Client: What chemical problem does this site on the DinB-like domain-containing protein from Bacteroidota pose?

Consultant: It mixes oily side chains, charges of both signs and exposed backbone across strands and loops. An antibody must cover the oily parts without stranding polar groups. All structures and binding outcomes here are computed predictions, not measurements.

Client: Each chain is numbered sequentially. The target is: MEFTLPASLEILERTPAVLSAMLTGLSDNWANGNEGANTWTPKEVIAHLIVCENTNWMPRVRIILSDERNKVFEPIGMDAHFEIAKSNSTDTLLTEFVRLRQKSITELRGFNLSEADFEKSAFHPKIAEVSLGQLIAAWVAHDLSHITQVSRTLAQQYKNEVGPFTEFLKILK

The starting antibody Fv is: VH: QVQLQQSDAELVKPGASVKISCKASGYTFTGFLMHWVKQKPEQGLEWIGYIDPEDGSTKYNEKFKGKATLTADKSSSTAYMQLNSLTSEDSAVYFCKMNNPVYWGQGTTLTVSS VL: DIVMTQSQKFMSTSLGNRVSVTCKASQNIGRFLAWFQQKPGQSPKTLIYSASTRHSGVPDRFTGSGSGTDFTLTINNVQSEDLAEYFCQQTATIFMTFGGGTKLEIK

Co-folded model of the target and the binder:
Amino acid sequence: MEFTLPASLEILERTPAVLSAMLTGLSDNWANGNEGANTWTPKEVIAHLIVCENTNWMPRVRIILSDERNKVFEPIGMDAHFEIAKSNSTDTLLTEFVRLRQKSITELRGFNLSEADFEKSAFHPKIAEVSLGQLIAAWVAHDLSHITQVSRTLAQQYKNEVGPFTEFLKILK
Amino acid sequence: QVQLQQSDAELVKPGASVKISCKASGYTFTGFLMHWVKQKPEQGLEWIGYIDPEDGSTKYNEKFKGKATLTADKSSSTAYMQLNSLTSEDSAVYFCKMNNPVYWGQGTTLTVSS
Amino acid sequence: DIVMTQSQKFMSTSLGNRVSVTCKASQNIGRFLAWFQQKPGQSPKTLIYSASTRHSGVPDRFTGSGSGTDFTLTINNVQSEDLAEYFCQQTATIFMTFGGGTKLEIK
Repeated sequence: MEFTLPASLEILERTPAVLSAMLTGLSDNWANGNEGANTWTPKEVIAHLIVCENTNWMPRVRIILSDERNKVFEPIGMDAHFEIAKSNSTDTLLTEFVRLRQKSITELRGFNLSEADFEKSAFHPKIAEVSLGQLIAAWVAHDLSHITQVSRTLAQQYKNEVGPFTEFLKILK
Repeated sequence: QVQLQQSDAELVKPGASVKISCKASGYTFTGFLMHWVKQKPEQGLEWIGYIDPEDGSTKYNEKFKGKATLTADKSSSTAYMQLNSLTSEDSAVYFCKMNNPVYWGQGTTLTVSS
Repeated sequence: DIVMTQSQKFMSTSLGNRVSVTCKASQNIGRFLAWFQQKPGQSPKTLIYSASTRHSGVPDRFTGSGSGTDFTLTINNVQSEDLAEYFCQQTATIFMTFGGGTKLEIK
């Protein structure tokens, strides 16, 4: 499928609603579960998405679109989300993510981007030169990857309760 | 000001090992990959591999697997490349390099001589 | 697995002339190409990145062009200090691949 901004926005606009539907009102046994050692809870995933909204996606869009000569994305620390998750309820995190995503989409639409803009680029400190189109496509895939992670994490809470159905449930493997 | 300061030239015998250092300054060492590049006289530049100083993960050009070992020391902001089982084919100038943004070390000349 | 090819190993020119150094990628890399200048006994120095953007301090007589698979470094009004080897590098992937280099001699 060819990259387009309208197609990307279809997914980016829906992510907050999907995560809210999956997580709002869940009891602690669901909300605080993980997939094992060194894995995240659903709260930690939402907190990570909030960190990325503030430090990754829109800051990188602005760098690519800027008139700066030496465009390099800022390195991102990967631990900030743990404290945010520990200090806030799931509902607070979801509400904040809804707000931040709407702000991001509003700003992105406000640029009135043309086809030439999607070829503008910057350097990722640990990857390569990245176009605006690649960044936005990666943003869509990143959202879907974390929705998958939340689904997988919730399913894992029943790993020992599904009995022999584990042989047929790929999400548990 | 970003600087990549490499260790001095080396003259070594075939079969030996050598460890070349690259001391980084002027930026957050763990925020960027450190790459290594080989240049032989009258030949082009060859990518050896990279190390991520944050977690020590590495990736090697297939040609250099088993030849080169990349390590990093966060506390001294220094990357290292060890070259093993040296032969005359390993005689070259070796550079450490940041790719994003681009900075080159000054190069370390390695001469393997019997 | 991107191969970068500079088909001419050597070029000769006179002061004041225009020369063009070419680089071909084995697959579409968009505009993600850099040009380097290396003088004898020195480290490579960035001239151009993103196919056509001059690095800070690079004279405007150096220009880069092209996209996709075919790229050109043009040196206008060649000066004596332009005696060097010129390399391309793709910047589209985390791996580094370099062109074989083109040595410019000035008669």

What happens with heavy-chain glutamate 54 to glutamine and proline 101 to methionine?

Consultant: The pair is predicted to be advantageous and becomes the incumbent. Position 54 gives up its salt bridge to target Lys126, while 101 trades target Val72 for Phe123 and Glu129. Heavy-chain Asn100 loses its hold, but Asn99 gains Phe123 and Leu33 hydrogen-bonds backbone to backbone with target Pro125. Removing proline may let the loop resettle, though neither replacement is isolated.

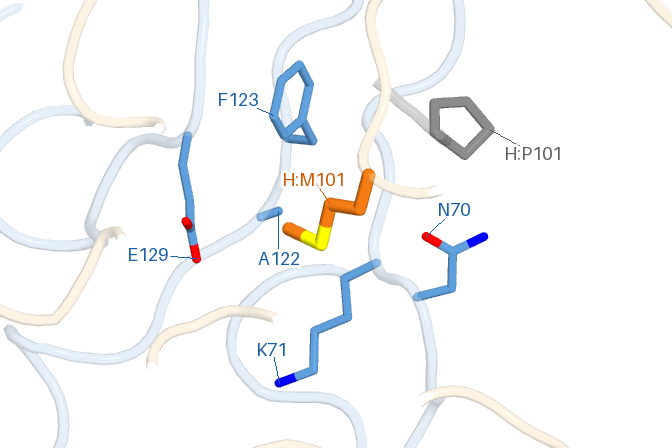
Heavy-chain proline 101 to methionine near target Phe123 and Glu129, with the old binder overlaid on the new pose, the old side chain gray, the new orange and target residues blue. Each close-up shows one of several predicted models, with close polar atoms joined by dashes; a bond that most other predictions lack is treated as absent in the text.

Client: And heavy-chain glutamine 54 to tryptophan with asparagine 99 to phenylalanine?

Consultant: This design is predicted to be damaging, so the incumbent stays. Trp54 reaches target Met78 and Asp79, and Phe99 lies against Val72 and Phe123. But Asn99's hydrogen bonds to the backbone of target Pro125 and Ile127 disappear, and the added packing may not repay them.

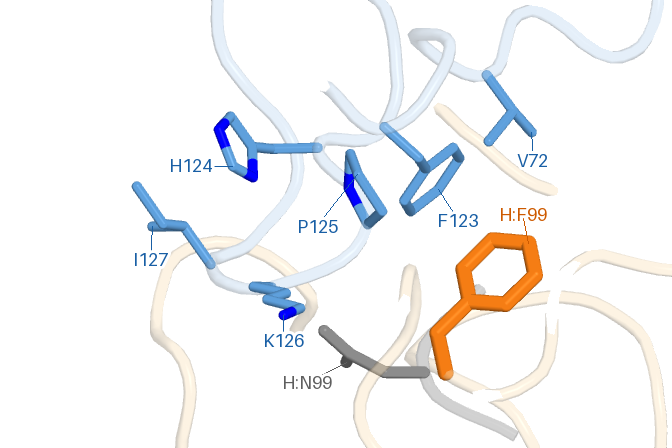
Heavy-chain asparagine 99 to phenylalanine beside target Val72, Phe123, Pro125 and Ile127.

Client: Heavy-chain aspartate 52 to glutamate, with light-chain phenylalanine 32 to tyrosine?

Consultant: These are predicted to be severely damaging. In the incumbent, Asp52 forms a salt bridge with target Lys126, and light-chain Phe32 covers target Glu129, Val130, Ser131 and Gln134. No reliable pose emerges, so new contacts cannot explain the result.

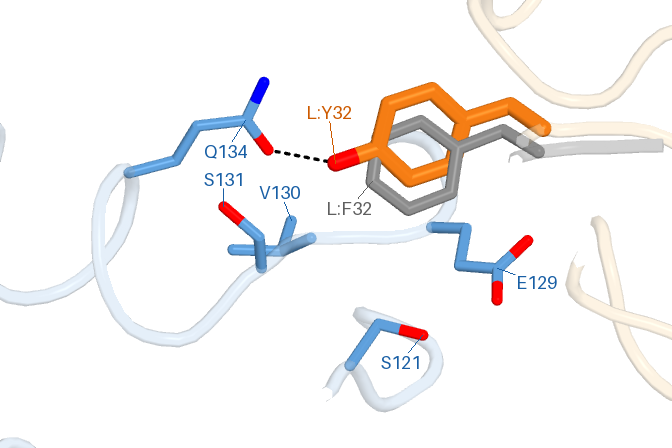
Light-chain phenylalanine 32 to tyrosine, with target Glu129, Ser131 and Gln134.

Client: How about heavy-chain phenylalanine 32 to alanine and light-chain isoleucine 94 to leucine?

Consultant: Together they are predicted to be damaging. The heavy-chain ring spans target Val72, Pro75 and Pro125, whereas alanine reaches only Pro125. Leu94 keeps target Ile127 and adds Lys126, so the uncovered hydrophobic patch is the likelier cost.

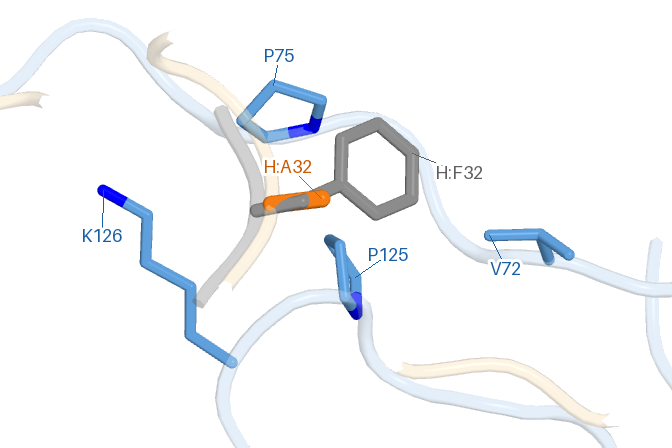
Heavy-chain phenylalanine 32 to alanine facing target Val72, Pro75 and Pro125.

Client: Heavy-chain asparagine 99 to tryptophan and asparagine 100 to phenylalanine?

Consultant: This pairing is predicted to be damaging. Both rings meet target Phe123, which Asn100 only grazes, and Trp99 adds Val72. Again position 99 loses its bonds to the target backbone, suggesting that its amide matters more than bulk.

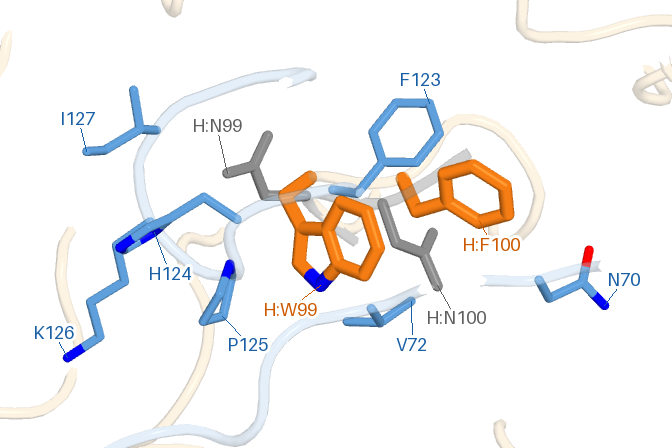
Heavy-chain asparagine 99 to tryptophan and asparagine 100 to phenylalanine around target Val72 and Phe123.

Client: What of heavy-chain threonine 30 to aspartate with light-chain phenylalanine 32 to asparagine?

Consultant: The combination is predicted to be highly damaging. Position 30 keeps its hydrogen bond to target Lys126, made through its own backbone. Light-chain Asn32 retains only target Glu129, so losing the ring's broad cover probably hurts.

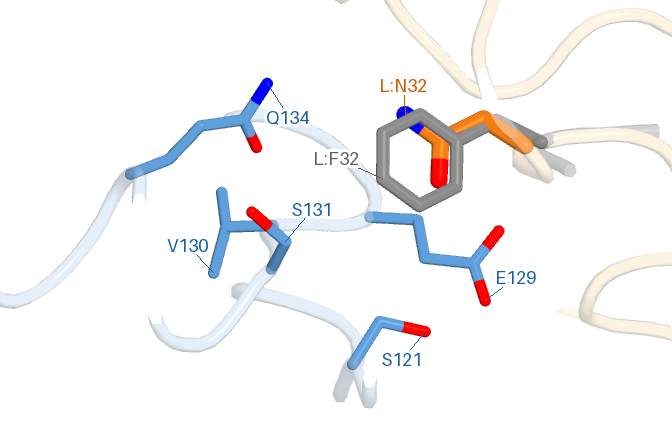
Light-chain phenylalanine 32 to asparagine near target Glu129, Val130, Ser131 and Gln134.

Client: Heavy-chain glycine 31 to tyrosine and light-chain alanine 92 to leucine?

Consultant: Those are predicted to be severely damaging. Gly31 skims target Pro75, Pro125 and Lys126, and Ala92 skims Ala128. Larger residues may not fit, but without a dependable pose that remains a guess.

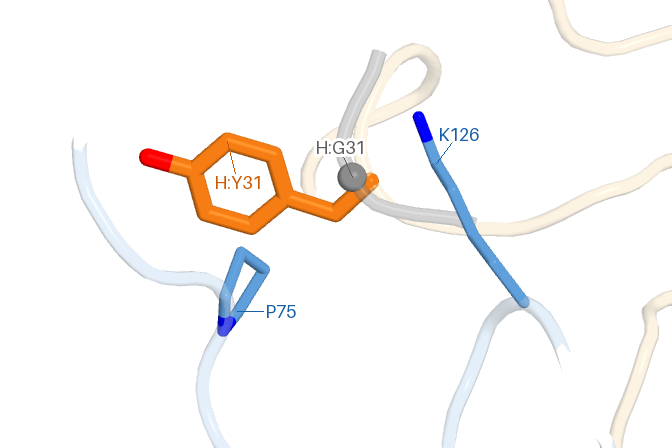
Heavy-chain glycine 31 to tyrosine, with target Pro75 and Lys126.

Client: Heavy-chain phenylalanine 32 to glycine, plus light-chain serine 50 to threonine?

Consultant: Their joint effect is predicted to be damaging. Thr50 preserves serine's hydrogen bond to target Glu129. Gly32, however, leaves target Val72 and Pro75, and heavy-chain Asn99 loses Phe123 and its Ile127 bond. The ring may also help position that neighboring loop.

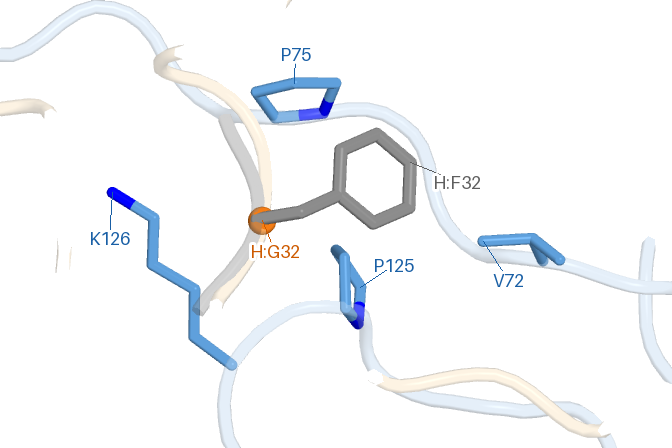
Heavy-chain phenylalanine 32 to glycine opposite target Val72, Pro75 and Pro125.

Client: And heavy-chain aspartate 52 to glutamate with light-chain serine 50 to methionine?

Consultant: This is predicted to be very damaging, and no trustworthy pose results. Glutamate keeps the charge facing target Lys126 but lengthens its reach, while methionine has no hydroxyl for target Glu129. Either could be responsible.

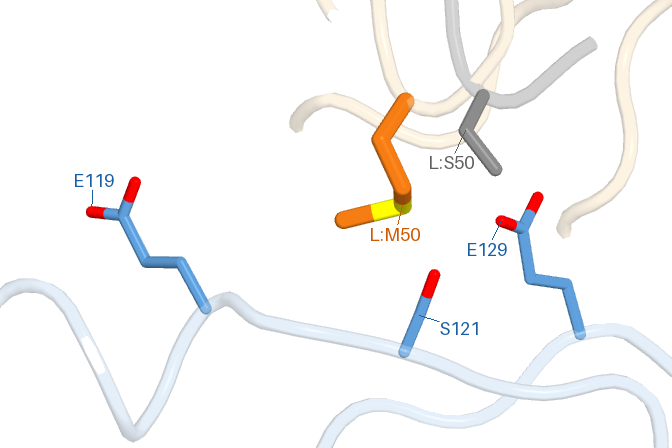
Light-chain serine 50 to methionine, with target Glu119, Ser121 and Glu129.

Client: Light-chain tyrosine 49 to aspartate and serine 50 to leucine?

Consultant: These replacements are predicted to be severely damaging. Framework residue Tyr49 rests on target Asn70 and hydrogen-bonds to its backbone. The design removes both that ring and the hydroxyl serving target Glu129, but its pose is too uncertain to interpret.

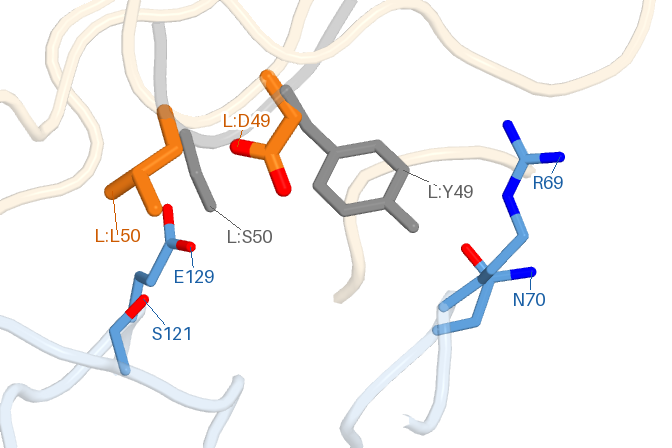
Light-chain tyrosine 49 to aspartate and serine 50 to leucine, with target Arg69, Asn70 and Glu129.

Client: Heavy-chain aspartate 52 to phenylalanine with light-chain serine 50 to glycine?

Consultant: Here the change is predicted to be strongly damaging. Phe52 still touches target Lys126 but cannot pair with its charge, and heavy-chain Thr30 loses its bond there too. Gly50 hardly reaches target Glu129. Both charged target residues lose partners, a plausible cause.

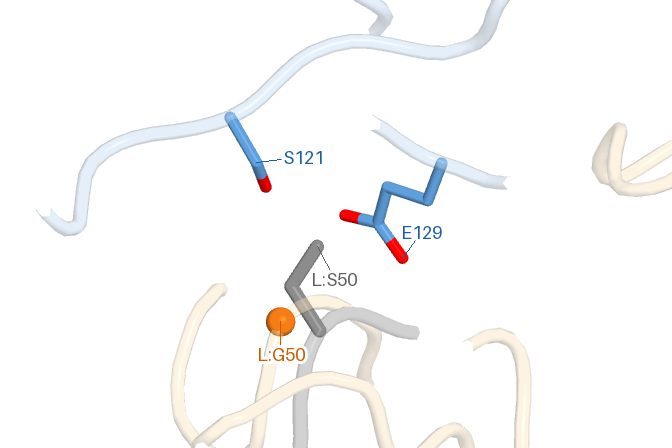
Light-chain serine 50 to glycine beside target Ser121 and Glu129.

Client: What about light-chain serine 50 to tyrosine and serine 56 to aspartate?

Consultant: The design is predicted to be highly damaging. Asp56 turns a glancing contact with target Arg69 into a salt bridge, and Tyr50 touches target Glu119, Ser121 and Glu129. Yet its hydroxyl bonds to Glu119's backbone instead of Glu129, a loss that may outweigh the gains.

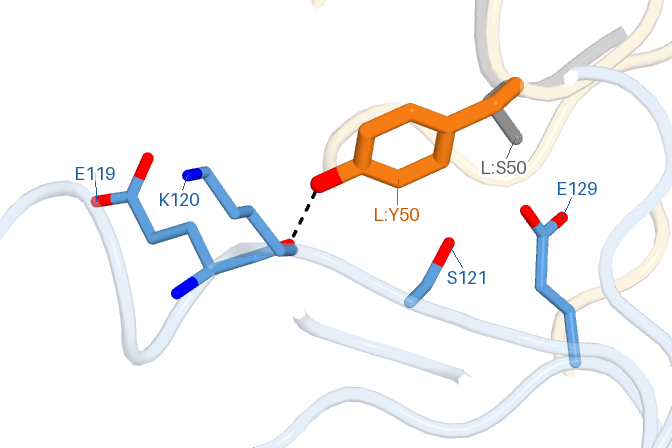
Light-chain serine 50 to tyrosine among target Glu119, Ser121 and Glu129.

Client: Heavy-chain methionine 101 to phenylalanine and light-chain threonine 91 to tryptophan?

Consultant: Jointly they are predicted to be very damaging. Both keep target Phe123, but Phe101 leaves Glu129. Trp91 retains the backbone pairing with Glu129 while losing threonine's additional hydrogen bond. That loss, or crowding by two rings, could explain it.

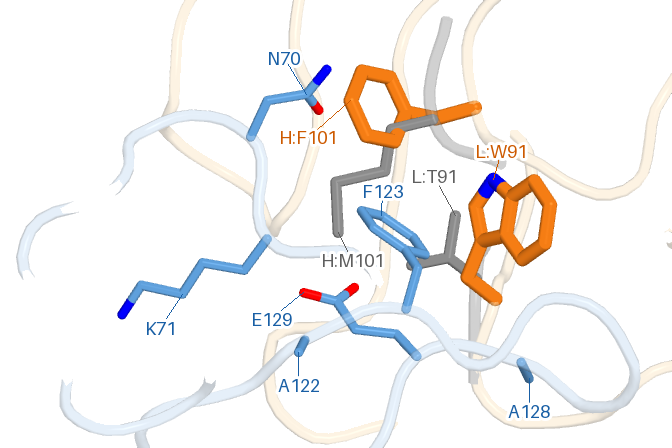
Heavy-chain methionine 101 to phenylalanine and light-chain threonine 91 to tryptophan near target Phe123 and Glu129.

Client: Heavy-chain phenylalanine 32 to tryptophan, with light-chain phenylalanine 32 to tyrosine?

Consultant: That is predicted to be severely damaging. The original rings cover the target's proline patch and its surface around Ser131, respectively. Both designs containing light-chain Tyr32 lack a credible pose, which casts suspicion on the added hydroxyl without isolating it.

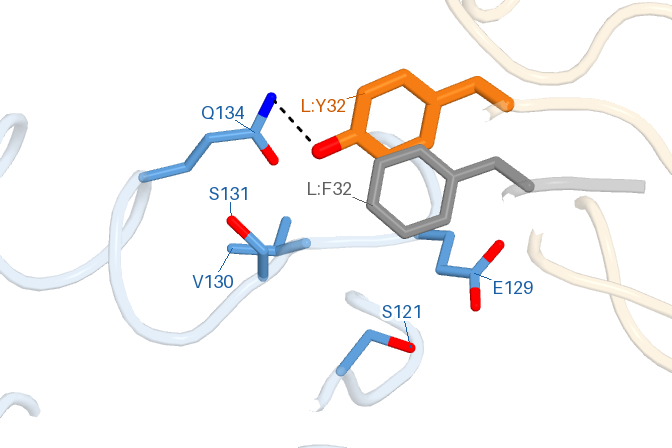
Light-chain phenylalanine 32 to tyrosine, with target Ser121, Glu129 and Ser131.

Client: Heavy-chain methionine 101 to glutamine and light-chain isoleucine 94 to valine?

Consultant: This combination is predicted to be advantageous and becomes the incumbent. Gln101 keeps target Phe123 but drops Glu129, and the smaller Val94 still meets target Ile127. The contacts do not explain the gain, though an amide may suit these partly polar surroundings.

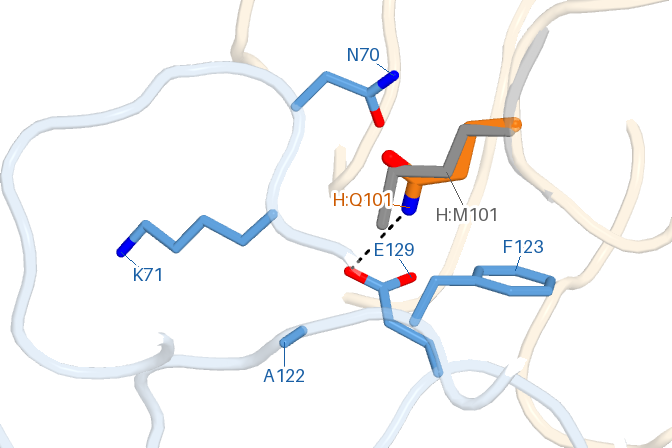
Heavy-chain methionine 101 to glutamine near target Phe123 and Glu129.

Client: And heavy-chain glycine 31 to aspartate with phenylalanine 32 to tyrosine?

Consultant: Against the new incumbent, they are predicted to be strongly damaging. Asp31 presses on target Pro75, while Tyr32 keeps Val72 and Pro125 but loses Pro75. A charge now sits against nonpolar surface, which is probably unfavorable.

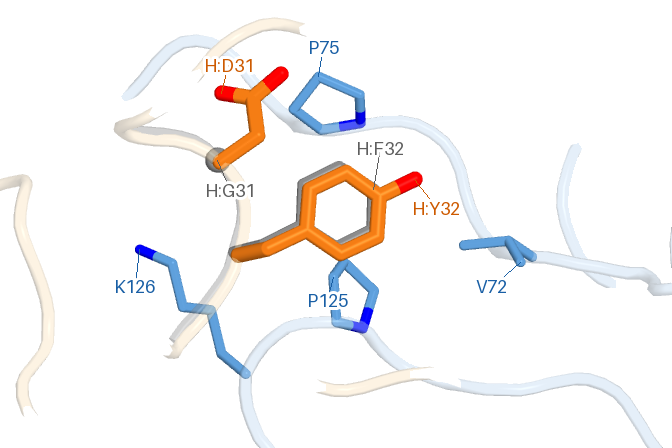
Heavy-chain glycine 31 to aspartate and phenylalanine 32 to tyrosine beside target Val72, Pro75 and Pro125.

Client: Which design is best overall?

Consultant: The one carrying heavy-chain Gln54 and Gln101 with light-chain Val94. It is predicted to be greatly advantageous over the start, with moderate confidence in its interface.

Its sequence is: VH: QVQLQQSDAELVKPGASVKISCKASGYTFTGFLMHWVKQKPEQGLEWIGYIDPQDGSTKYNEKFKGKATLTADKSSSTAYMQLNSLTSEDSAVYFCKMNNQVYWGQGTTLTVSS VL: DIVMTQSQKFMSTSLGNRVSVTCKASQNIGRFLAWFQQKPGQSPKTLIYSASTRHSGVPDRFTGSGSGTDFTLTINNVQSEDLAEYFCQQTATVFMTFGGGTKLEIK

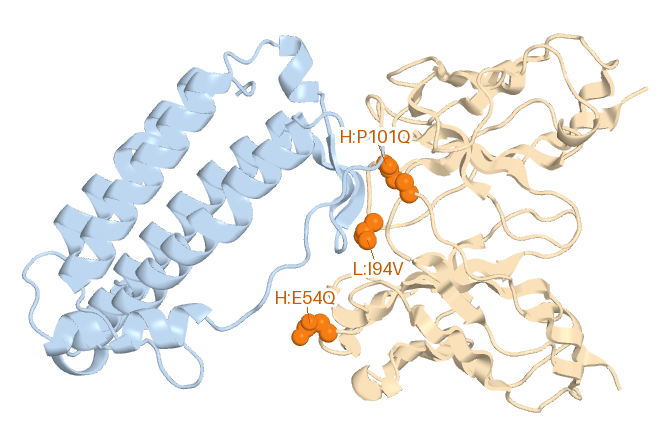
The final complex, with the target pale blue, the binder pale orange and side chains differing from the start as orange spheres.

Client: So what does this target want?

Consultant: Replacements came in pairs, so individual preferences are inferences. On the heavy chain, the predictions favor phenylalanine at 32 over target Val72, Pro75 and Pro125, aspartate at 52 for Lys126, and asparagine at 99 for the backbone of Pro125 and Ile127. Flexible glutamine at 101 meets Phe123, while positions 30 and 33 contribute backbone hydrogen bonds.

On the light chain, they favor small hydroxyl side chains, Ser50 and Thr91, for target Glu129, phenylalanine at 32 over Ser131 and Gln134, tyrosine at 49 against Arg69 and Asn70, and compact valine at 94 on Ile127.

They argue against enlarging heavy-chain Gly31, altering either Phe32, lengthening or neutralizing heavy-chain Asp52, and trading well-placed hydrogen bonds for aromatic bulk.